Biochemist: The target is a Kineococcus protein containing a MmyB-like transcription regulator ligand binding domain.

Its sequence is: MSDPLEDLARALHEVPAVVHDAYLDVLASNDLARRLTAAFEPGTNIARFTFLNPVVPRSTTTWDQVARTIAGALRAASPARLDDPAFRALVGELAAHSDDFNRAWAAAESQPPTAGFQMDHPVVGPLHLTWVELVVPDSRSGRVLTVWRPDDATTAQRLHALRTARPFP

The binder is a nanobody, numbered sequentially along its chain, and starts as: QVQLAESGGGLVQPGGSLRLSCSASGGTDDINIMGWYRQAPGKQRELVASIIVIPPVRTNYADSVKGRFTISRDNVEKRVYLEMNNLKPEDTAVYYCNAIKGIYGYWGQGTQVTVSS

Modelled complex:
Amino acid sequence: MSDPLEDLARALHEVPAVVHDAYLDVLASNDLARRLTAAFEPGTNIARFTFLNPVVPRSTTTWDQVARTIAGALRAASPARLDDPAFRALVGELAAHSDDFNRAWAAAESQPPTAGFQMDHPVVGPLHLTWVELVVPDSRSGRVLTVWRPDDATTAQRLHALRTARPFP
Amino acid sequence: QVQLAESGGGLVQPGGSLRLSCSASGGTDDINIMGWYRQAPGKQRELVASIIVIPPVRTNYADSVKGRFTISRDNVEKRVYLEMNNLKPEDTAVYYCNAIKGIYGYWGQGTQVTVSS
Repeated sequence: MSDPLEDLARALHEVPAVVHDAYLDVLASNDLARRLTAAFEPGTNIARFTFLNPVVPRSTTTWDQVARTIAGALRAASPARLDDPAFRALVGELAAHSDDFNRAWAAAESQPPTAGFQMDHPVVGPLHLTWVELVVPDSRSGRVLTVWRPDDATTAQRLHALRTARPFP
Repeated sequence: QVQLAESGGGLVQPGGSLRLSCSASGGTDDINIMGWYRQAPGKQRELVASIIVIPPVRTNYADSVKGRFTISRDNVEKRVYLEMNNLKPEDTAVYYCNAIKGIYGYWGQGTQVTVSS
């Protein structure tokens, strides 16, 4: 039986939509999310993509906010996951190999910061987005649907253009 | 623009092996990750294996292929390989090479792998 959050993400066409678990593994994403960034391809771990890819900090206009958001999401999940070897292995890997992760983890607040996201998209130009998390009450899986809302009409128009663009060669 | 060319797909019996190859050309400086995705009919494209090609070099595999598939690279020629062993019918899919430059991904046209008795 298909997962309702994954079905919902695939049915949303106007905004980028991503389903991930508490470990930030991408479980599903809509076409627009995948056109936006490789970080949202199913099977990608968003934290590993962000912190263990040495080019990402240079490529990200709002790096400090993005880093704190992602590290904060993992830190917020940690009380429920302290005894999970997979979670400990993920955090240990990030801490061992990324000074940026360690700084963002240390700076994380008790509630995750909200984040705007700015990028110069190579196909459609500048985008200004705010992510929004949707959670299922009482879910033990920790799965989250995240959508990326355009902050202005120009960004909404650019997302529409990206959604209708032909696949890359 | 990065251009990717896949080869090595084909028809194979269950338990068999294939080796996929992907070459990258055109603006290949600053490629930081290469990998393989697959898409079966009616299903969403999914990651199979990836390799970070900038030190420290790391590989990552989907759980469904761990122990059976191996990704490797040839940095001199900007080429990656996917060795696929002990193939199963559920591995049947179009396999796409992927190269990531910054946060943006480039894709090949795909090569068909069919595992059938």

What is the site like?

Structural biologist: It consists mostly of helices and loops. The target offers nonpolar side chains such as Phe49, Val56, Pro122 and Val123, alongside polar ones such as Glu41, Asn53, Glu93 and His97. All structures and binding effects here are computed, not measured.

Biochemist: Each trial builds on the best design so far. What does Arg58Val do in the binder's CDR2?

Structural biologist: It is predicted to diminish binding. Arginine forms a salt bridge with target Glu93 and a hydrogen bond to His97. Valine still touches His97 but can make neither polar interaction, which may explain the loss. Arg58 stays.

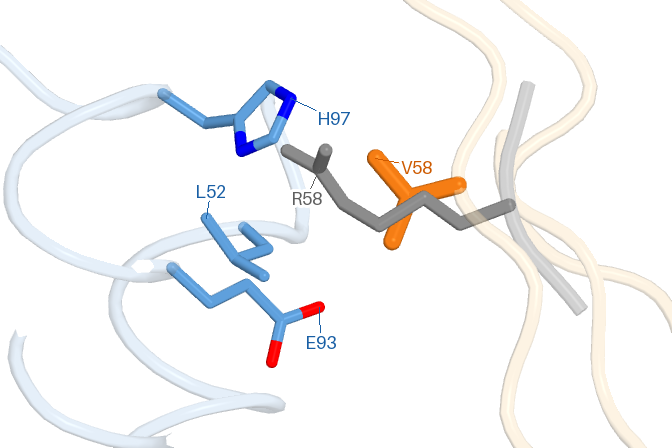
Arg58Val is shown near target Glu93 and His97, with the old side chain gray, the new one orange and target residues blue. Dashes in these pictures mark polar contacts in a single prediction; only those that persist from model to model count as bonds in the text.

Biochemist: What about Ile52Val with Ile103Phe and Tyr104Asp in CDR3?

Structural biologist: Predicted binding is greatly reduced, and the set is dropped. Originally, Ile103 rests against target Phe49, Val56 and Met119, and Tyr104 against His121, Pro122, Val123 and Phe168. Aspartate may suit that largely nonpolar patch poorly, but the variant has no reliable pose, and no replacement can be blamed alone.

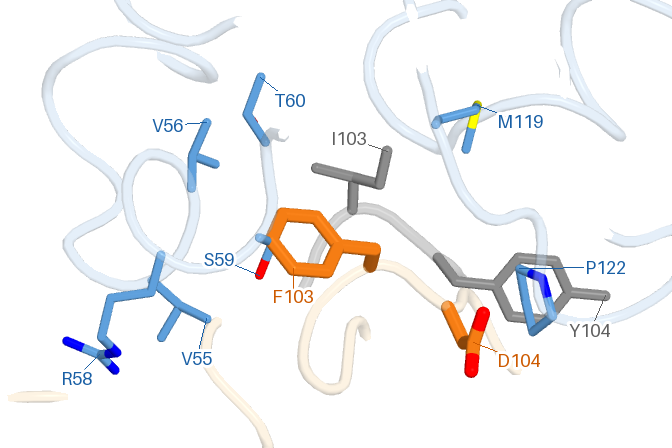
Ile103Phe and Tyr104Asp are overlaid on the earlier pose, near target Val56, Met119 and Pro122.

Biochemist: And Ile100Phe, also in CDR3?

Structural biologist: This is predicted to diminish binding sharply. Ile100 sits against target Ala38 and Phe49, whereas the variant cannot be placed with confidence. The ring is plausibly too large for that space, so isoleucine remains.

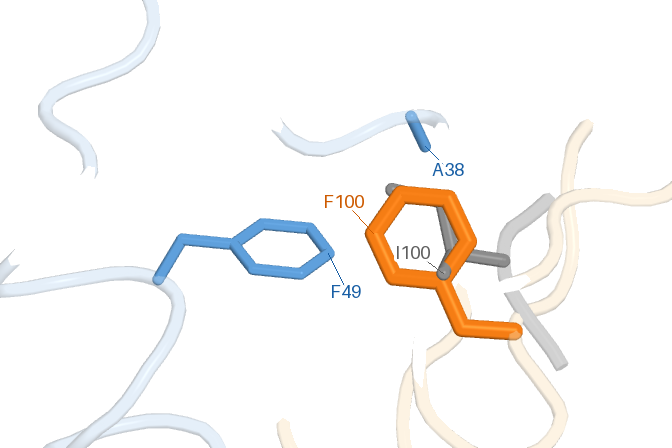
Ile100Phe appears beside target Ala38 and Phe49.

Biochemist: How does Tyr104Ile fare?

Structural biologist: Predicted binding is improved, making this the best design so far. Isoleucine keeps target Pro122 and Val123 while giving up His121 and Phe168, and binder Ile103 trades target Met119 for Pro122. A compact aliphatic side chain may fit this patch more comfortably.

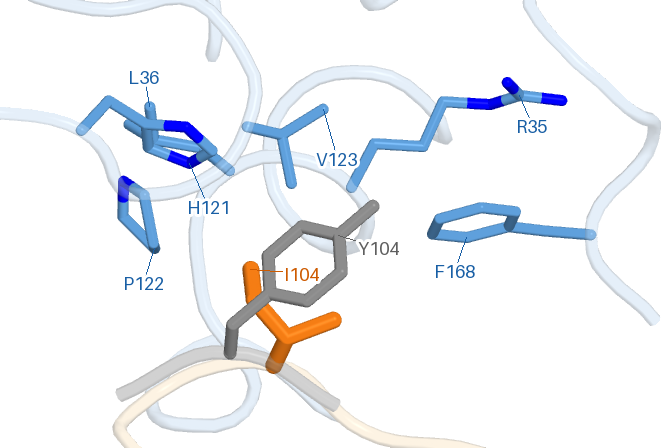
Tyr104Ile is shown with target His121, Pro122, Val123 and Phe168.

Biochemist: What comes of Ile33His, Arg58Tyr and Gly102Leu together?

Structural biologist: They are predicted to diminish binding, and none is kept. In CDR1, His33 preserves contact with target Asn53. Tyr58 loses the salt bridge to target Glu93 and only grazes His97, while Leu102 exchanges glycine's backbone hydrogen bond to target Asn53 for packing against Pro122. Either polar loss could contribute.

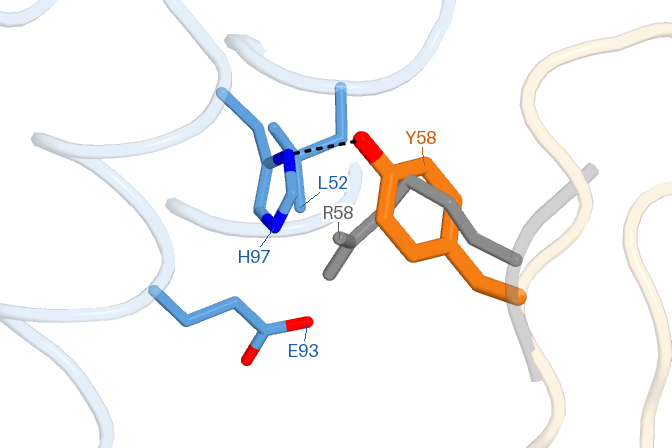
Arg58Tyr is drawn with target Leu52, Glu93 and His97.

Biochemist: What does Ile103Phe do alone?

Structural biologist: Predicted binding is reduced, so Ile103 stays. Both side chains touch target Thr37 and Phe49, and the backbone hydrogen bond with Ala38 persists. The ring gains target Ser59 and Met119 but loses Pro122, an exchange that does not clearly explain the result.

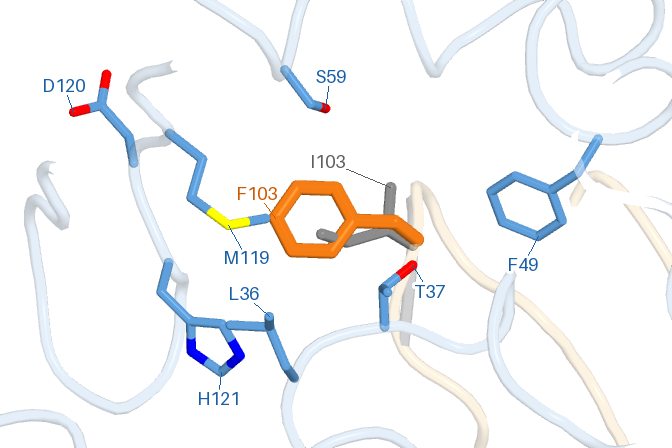
Ile103Phe sits among target Thr37, Phe49, Ser59 and Met119.

Biochemist: How about Arg58Ile, Ile104Leu and Gly105Arg?

Structural biologist: The combination is predicted to boost binding, and all three carry forward. Where glycine hardly reaches the target, Arg105 lies against Ala38 and Glu41 and hydrogen bonds to Thr44 and the Ala38 backbone. Ile58 retains only target His97, and Leu104 only Pro122. The new arginine contacts may outweigh the lost Glu93 salt bridge, though this trial does not isolate them.

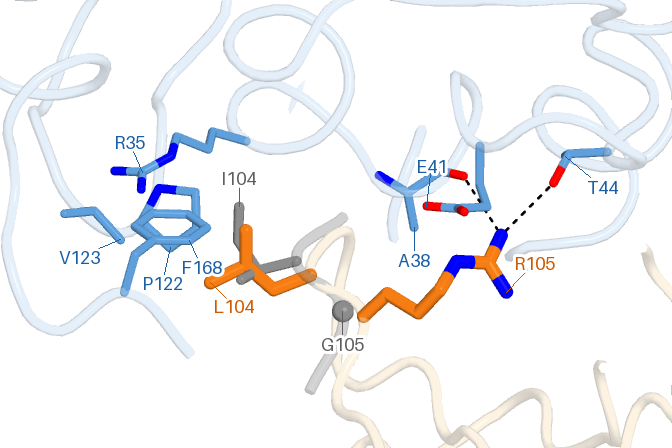
Ile104Leu and Gly105Arg are shown with target Ala38, Glu41, Thr44 and Pro122.

Biochemist: What happens with Ile33Glu?

Structural biologist: Predicted binding is essentially unchanged. Neither residue makes lasting contact with the target in this design, and Ile33 is retained.

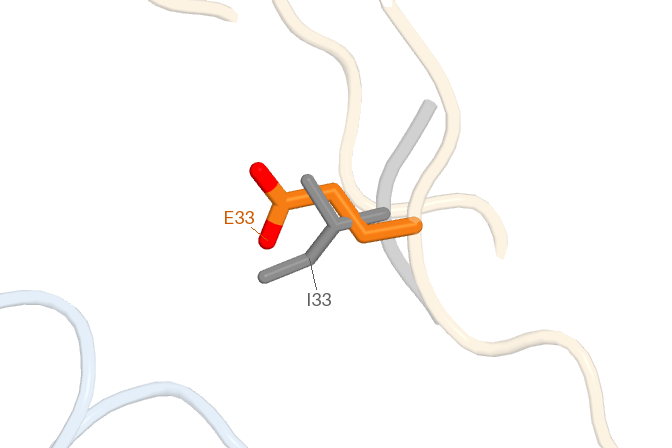
Ile33Glu is shown with no target residue close enough to draw.

Biochemist: And Ile54Thr and Pro55Lys in CDR2, with Ile103Phe?

Structural biologist: Predicted binding is improved, and this becomes the best design so far. Thr54 gives up packing against target Pro54, and position 55 has no stable contact either way. Phe103 leaves target Pro122, keeps Phe49 and adds Thr37, Val56, Ser59 and Met119, while binder Leu104 gains target Val123 and Phe168. Since Ile103Phe alone is unfavorable in the earlier design, either its surroundings matter or the CDR2 replacements supply the gain.

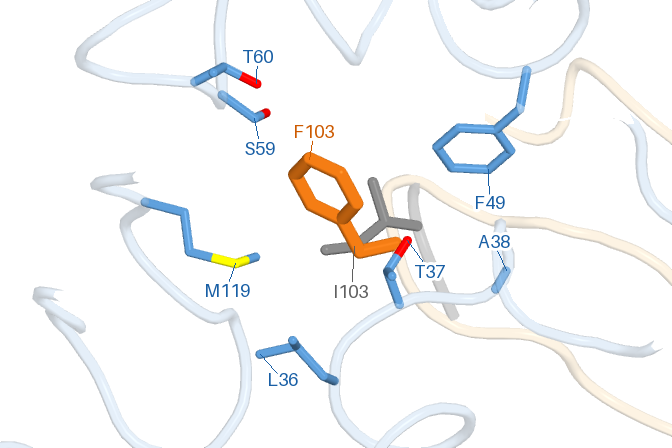
Ile103Phe appears with target Thr37, Phe49, Ser59 and Met119.

Biochemist: What do Ile52Val, Leu104Ser and Arg105Ile do?

Structural biologist: They are predicted to diminish binding severely and are discarded. No dependable pose emerges. Valine shortens a side chain touching target Leu52, serine offers little to the nonpolar Pro122 patch, and isoleucine cannot reproduce arginine's hydrogen bonds. Any of these might matter.

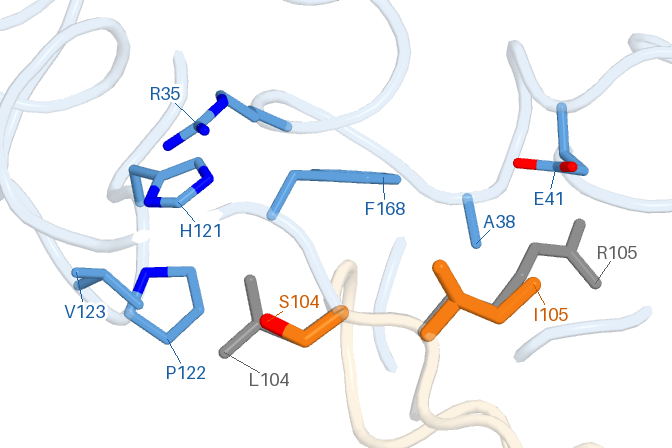
Arg105Ile and Leu104Ser are drawn near target Ala38, Glu41, Pro122 and Val123.

Biochemist: What about Arg105Lys by itself?

Structural biologist: Predicted binding is greatly reduced. Lysine forms a salt bridge with target Glu41 and a hydrogen bond to the Arg34 backbone, but loses the bonds to Ala38 and Thr44. Binder framework residues Tyr37 and Trp107 also lose their respective contacts with target Pro42 and Glu41. Charge alone seems insufficient: arginine's broad guanidinium group can donate hydrogen bonds in several directions. Arg105 stays.

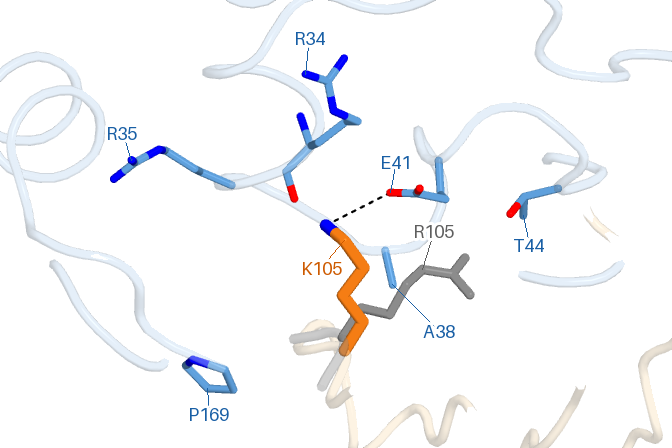
Arg105Lys is shown with target Arg34, Ala38, Glu41 and Thr44.

Biochemist: How do Ile58Gly, Thr59Gln and Ile100Arg fare?

Structural biologist: Together they are predicted to diminish binding greatly, so none is adopted. The variant's placement is uncertain. Glycine removes a side chain that now touches target Leu52, Glu93 and His97, while arginine brings bulk and charge to the position facing Ala38 and Phe49. Both are plausible causes.

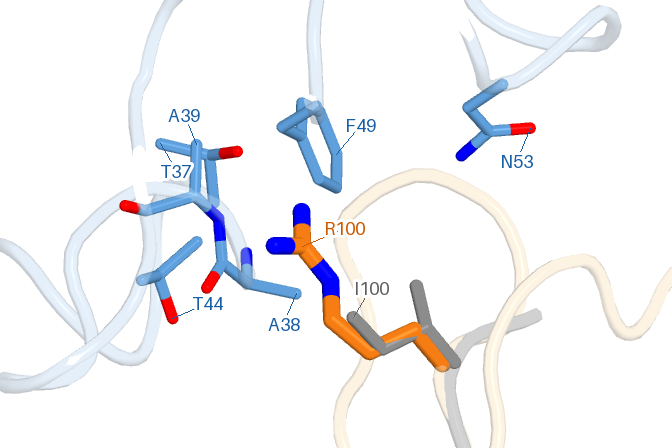
Ile100Arg is overlaid on the earlier pose, near target Ala38, Thr44 and Phe49.

Biochemist: And Thr59Phe in CDR2?

Structural biologist: Predicted binding is reduced, and threonine stays. It only brushes target Glu93, and phenylalanine finds no consistent partner, so the contacts leave this loss unexplained.

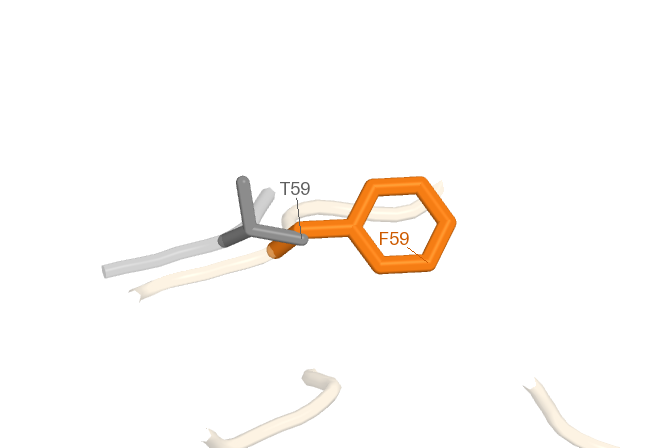
Thr59Phe appears with no target residue near enough to draw.

Biochemist: What does Leu104Tyr do?

Structural biologist: Restoring tyrosine is predicted to diminish binding sharply. It keeps target Val123 and Phe168 but loses Pro122. As with Tyr104Ile, the comparison suggests that an aliphatic side chain fits better here. Leu104 remains.

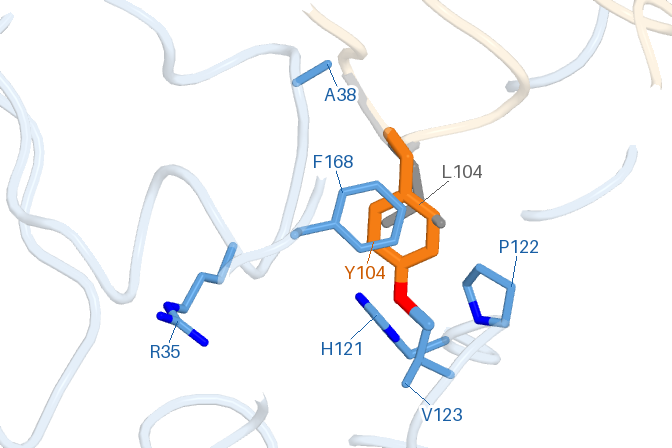
Leu104Tyr is drawn beside target Pro122, Val123 and Phe168.

Biochemist: What does Ile33Glu do in the present design?

Structural biologist: Here predicted binding is improved, and Glu33 is kept. Isoleucine only skims target Phe49 and Asn53, and glutamate has no persistent contact, so the effect may be indirect. Binder Asn32 gains a hydrogen bond to the target's Leu52 backbone and packing against Asn53, and binder Arg45 regains a salt bridge with target Glu41, although some packing elsewhere is lost.

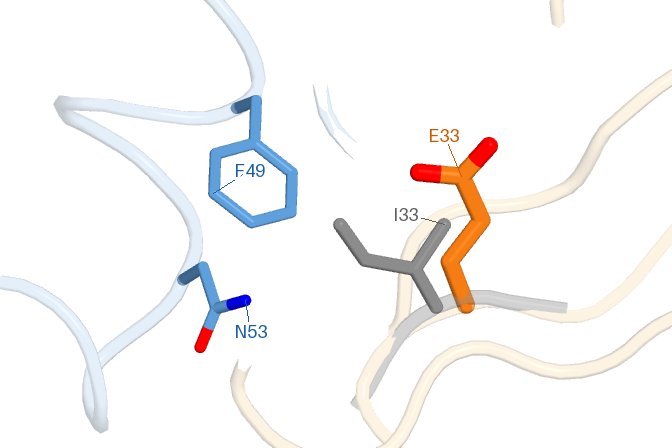
Ile33Glu is shown near target Phe49 and Asn53.

Biochemist: What about Ile58Glu, Phe103Trp and Arg105His?

Structural biologist: Predicted binding is greatly reduced, and the set is rejected. The pose shifts, and Glu58 loses touch with target Glu93 and His97, perhaps through repulsion between the glutamates. Trp103 still reaches target Phe49, Val56 and Met119, but His105 merely touches Ala38, without arginine's hydrogen bonds. Their individual effects cannot be separated.

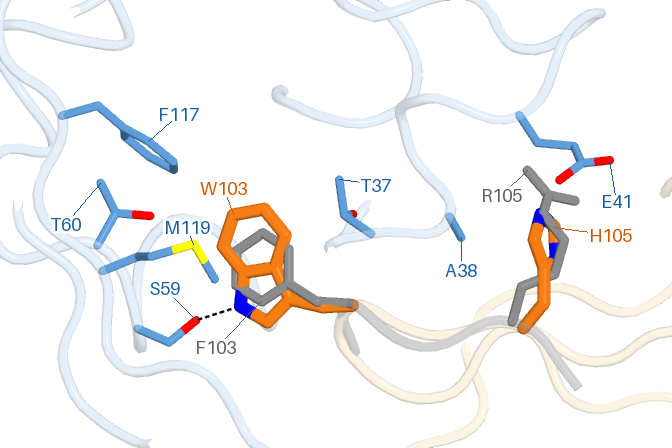
Phe103Trp and Arg105His appear with target Ala38, Glu41, Phe117 and Met119.

Biochemist: And Thr54Val, Lys55Gly and Leu104Phe?

Structural biologist: These are predicted to diminish binding steeply and are not kept. Val54 loses threonine's contact with target His97, and Gly55 has no steady partner. Phe104 trades target Val123 and Phe168 for Met119 and His121. The binder shifts, and its Tyr37 loses target Glu41 and Pro42. The larger ring may cause this, but so may the CDR2 replacements.

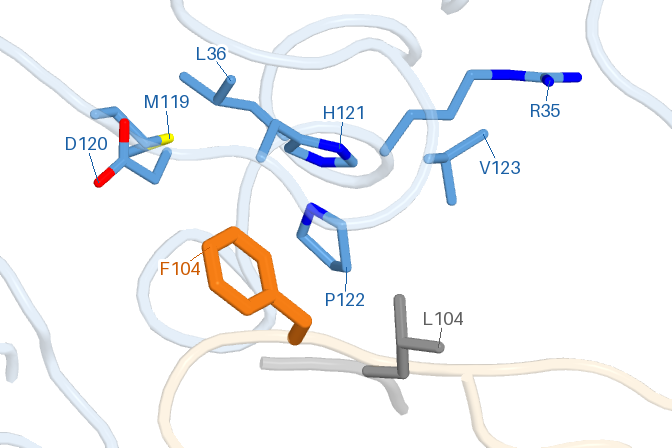
Leu104Phe is shown with target Met119, His121, Pro122 and Val123.

Biochemist: Which design is best overall?

Structural biologist: The one carrying Ile33Glu, Ile54Thr, Pro55Lys, Arg58Ile, Ile103Phe, Tyr104Leu and Gly105Arg. Its predicted binding is greatly improved over the start, and its interface is modelled with confidence.

Its sequence is: QVQLAESGGGLVQPGGSLRLSCSASGGTDDINEMGWYRQAPGKQRELVASIIVTKPVITNYADSVKGRFTISRDNVEKRVYLEMNNLKPEDTAVYYCNAIKGFLRYWGQGTQVTVSS

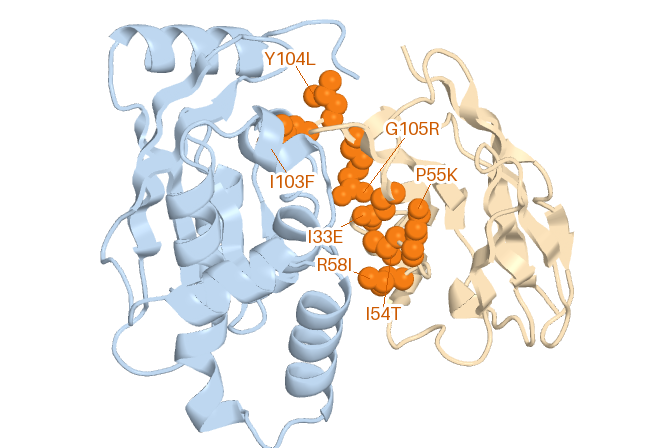
The whole final complex shows the target in pale blue, the binder in pale orange and side chains that differ from the start as orange spheres.

Biochemist: So what does this target want from a binder?

Structural biologist: The predictions favor a CDR3 that combines closely fitted nonpolar side chains with specific hydrogen bonds. That means isoleucine at binder position 100 against target Ala38 and Phe49, an aliphatic residue such as leucine at 104 against Pro122, Val123 and Phe168, and arginine at 105 bonding to Ala38 and Thr44. Binder position 103 supplies a backbone bond to target Ala38 and a hydrophobic side chain against Phe49, with phenylalanine appearing in a gain only alongside other replacements.

Around this core, binder Tyr37, Arg45 and Trp107 meet target Glu41, binder Thr54 and Ile58 meet target His97, and binder Asn32 bonds to the target's Leu52 backbone. Glutamate at binder position 33 helps only in the later design, so a neutral replacement can merit another try.

In the binder, the predictions disfavor phenylalanine at 59 or 100, tyrosine at 104 and even the conservative lysine at 105. Arginine at 100 and small polar residues at 104 also look unpromising, though that evidence comes only from combined replacements.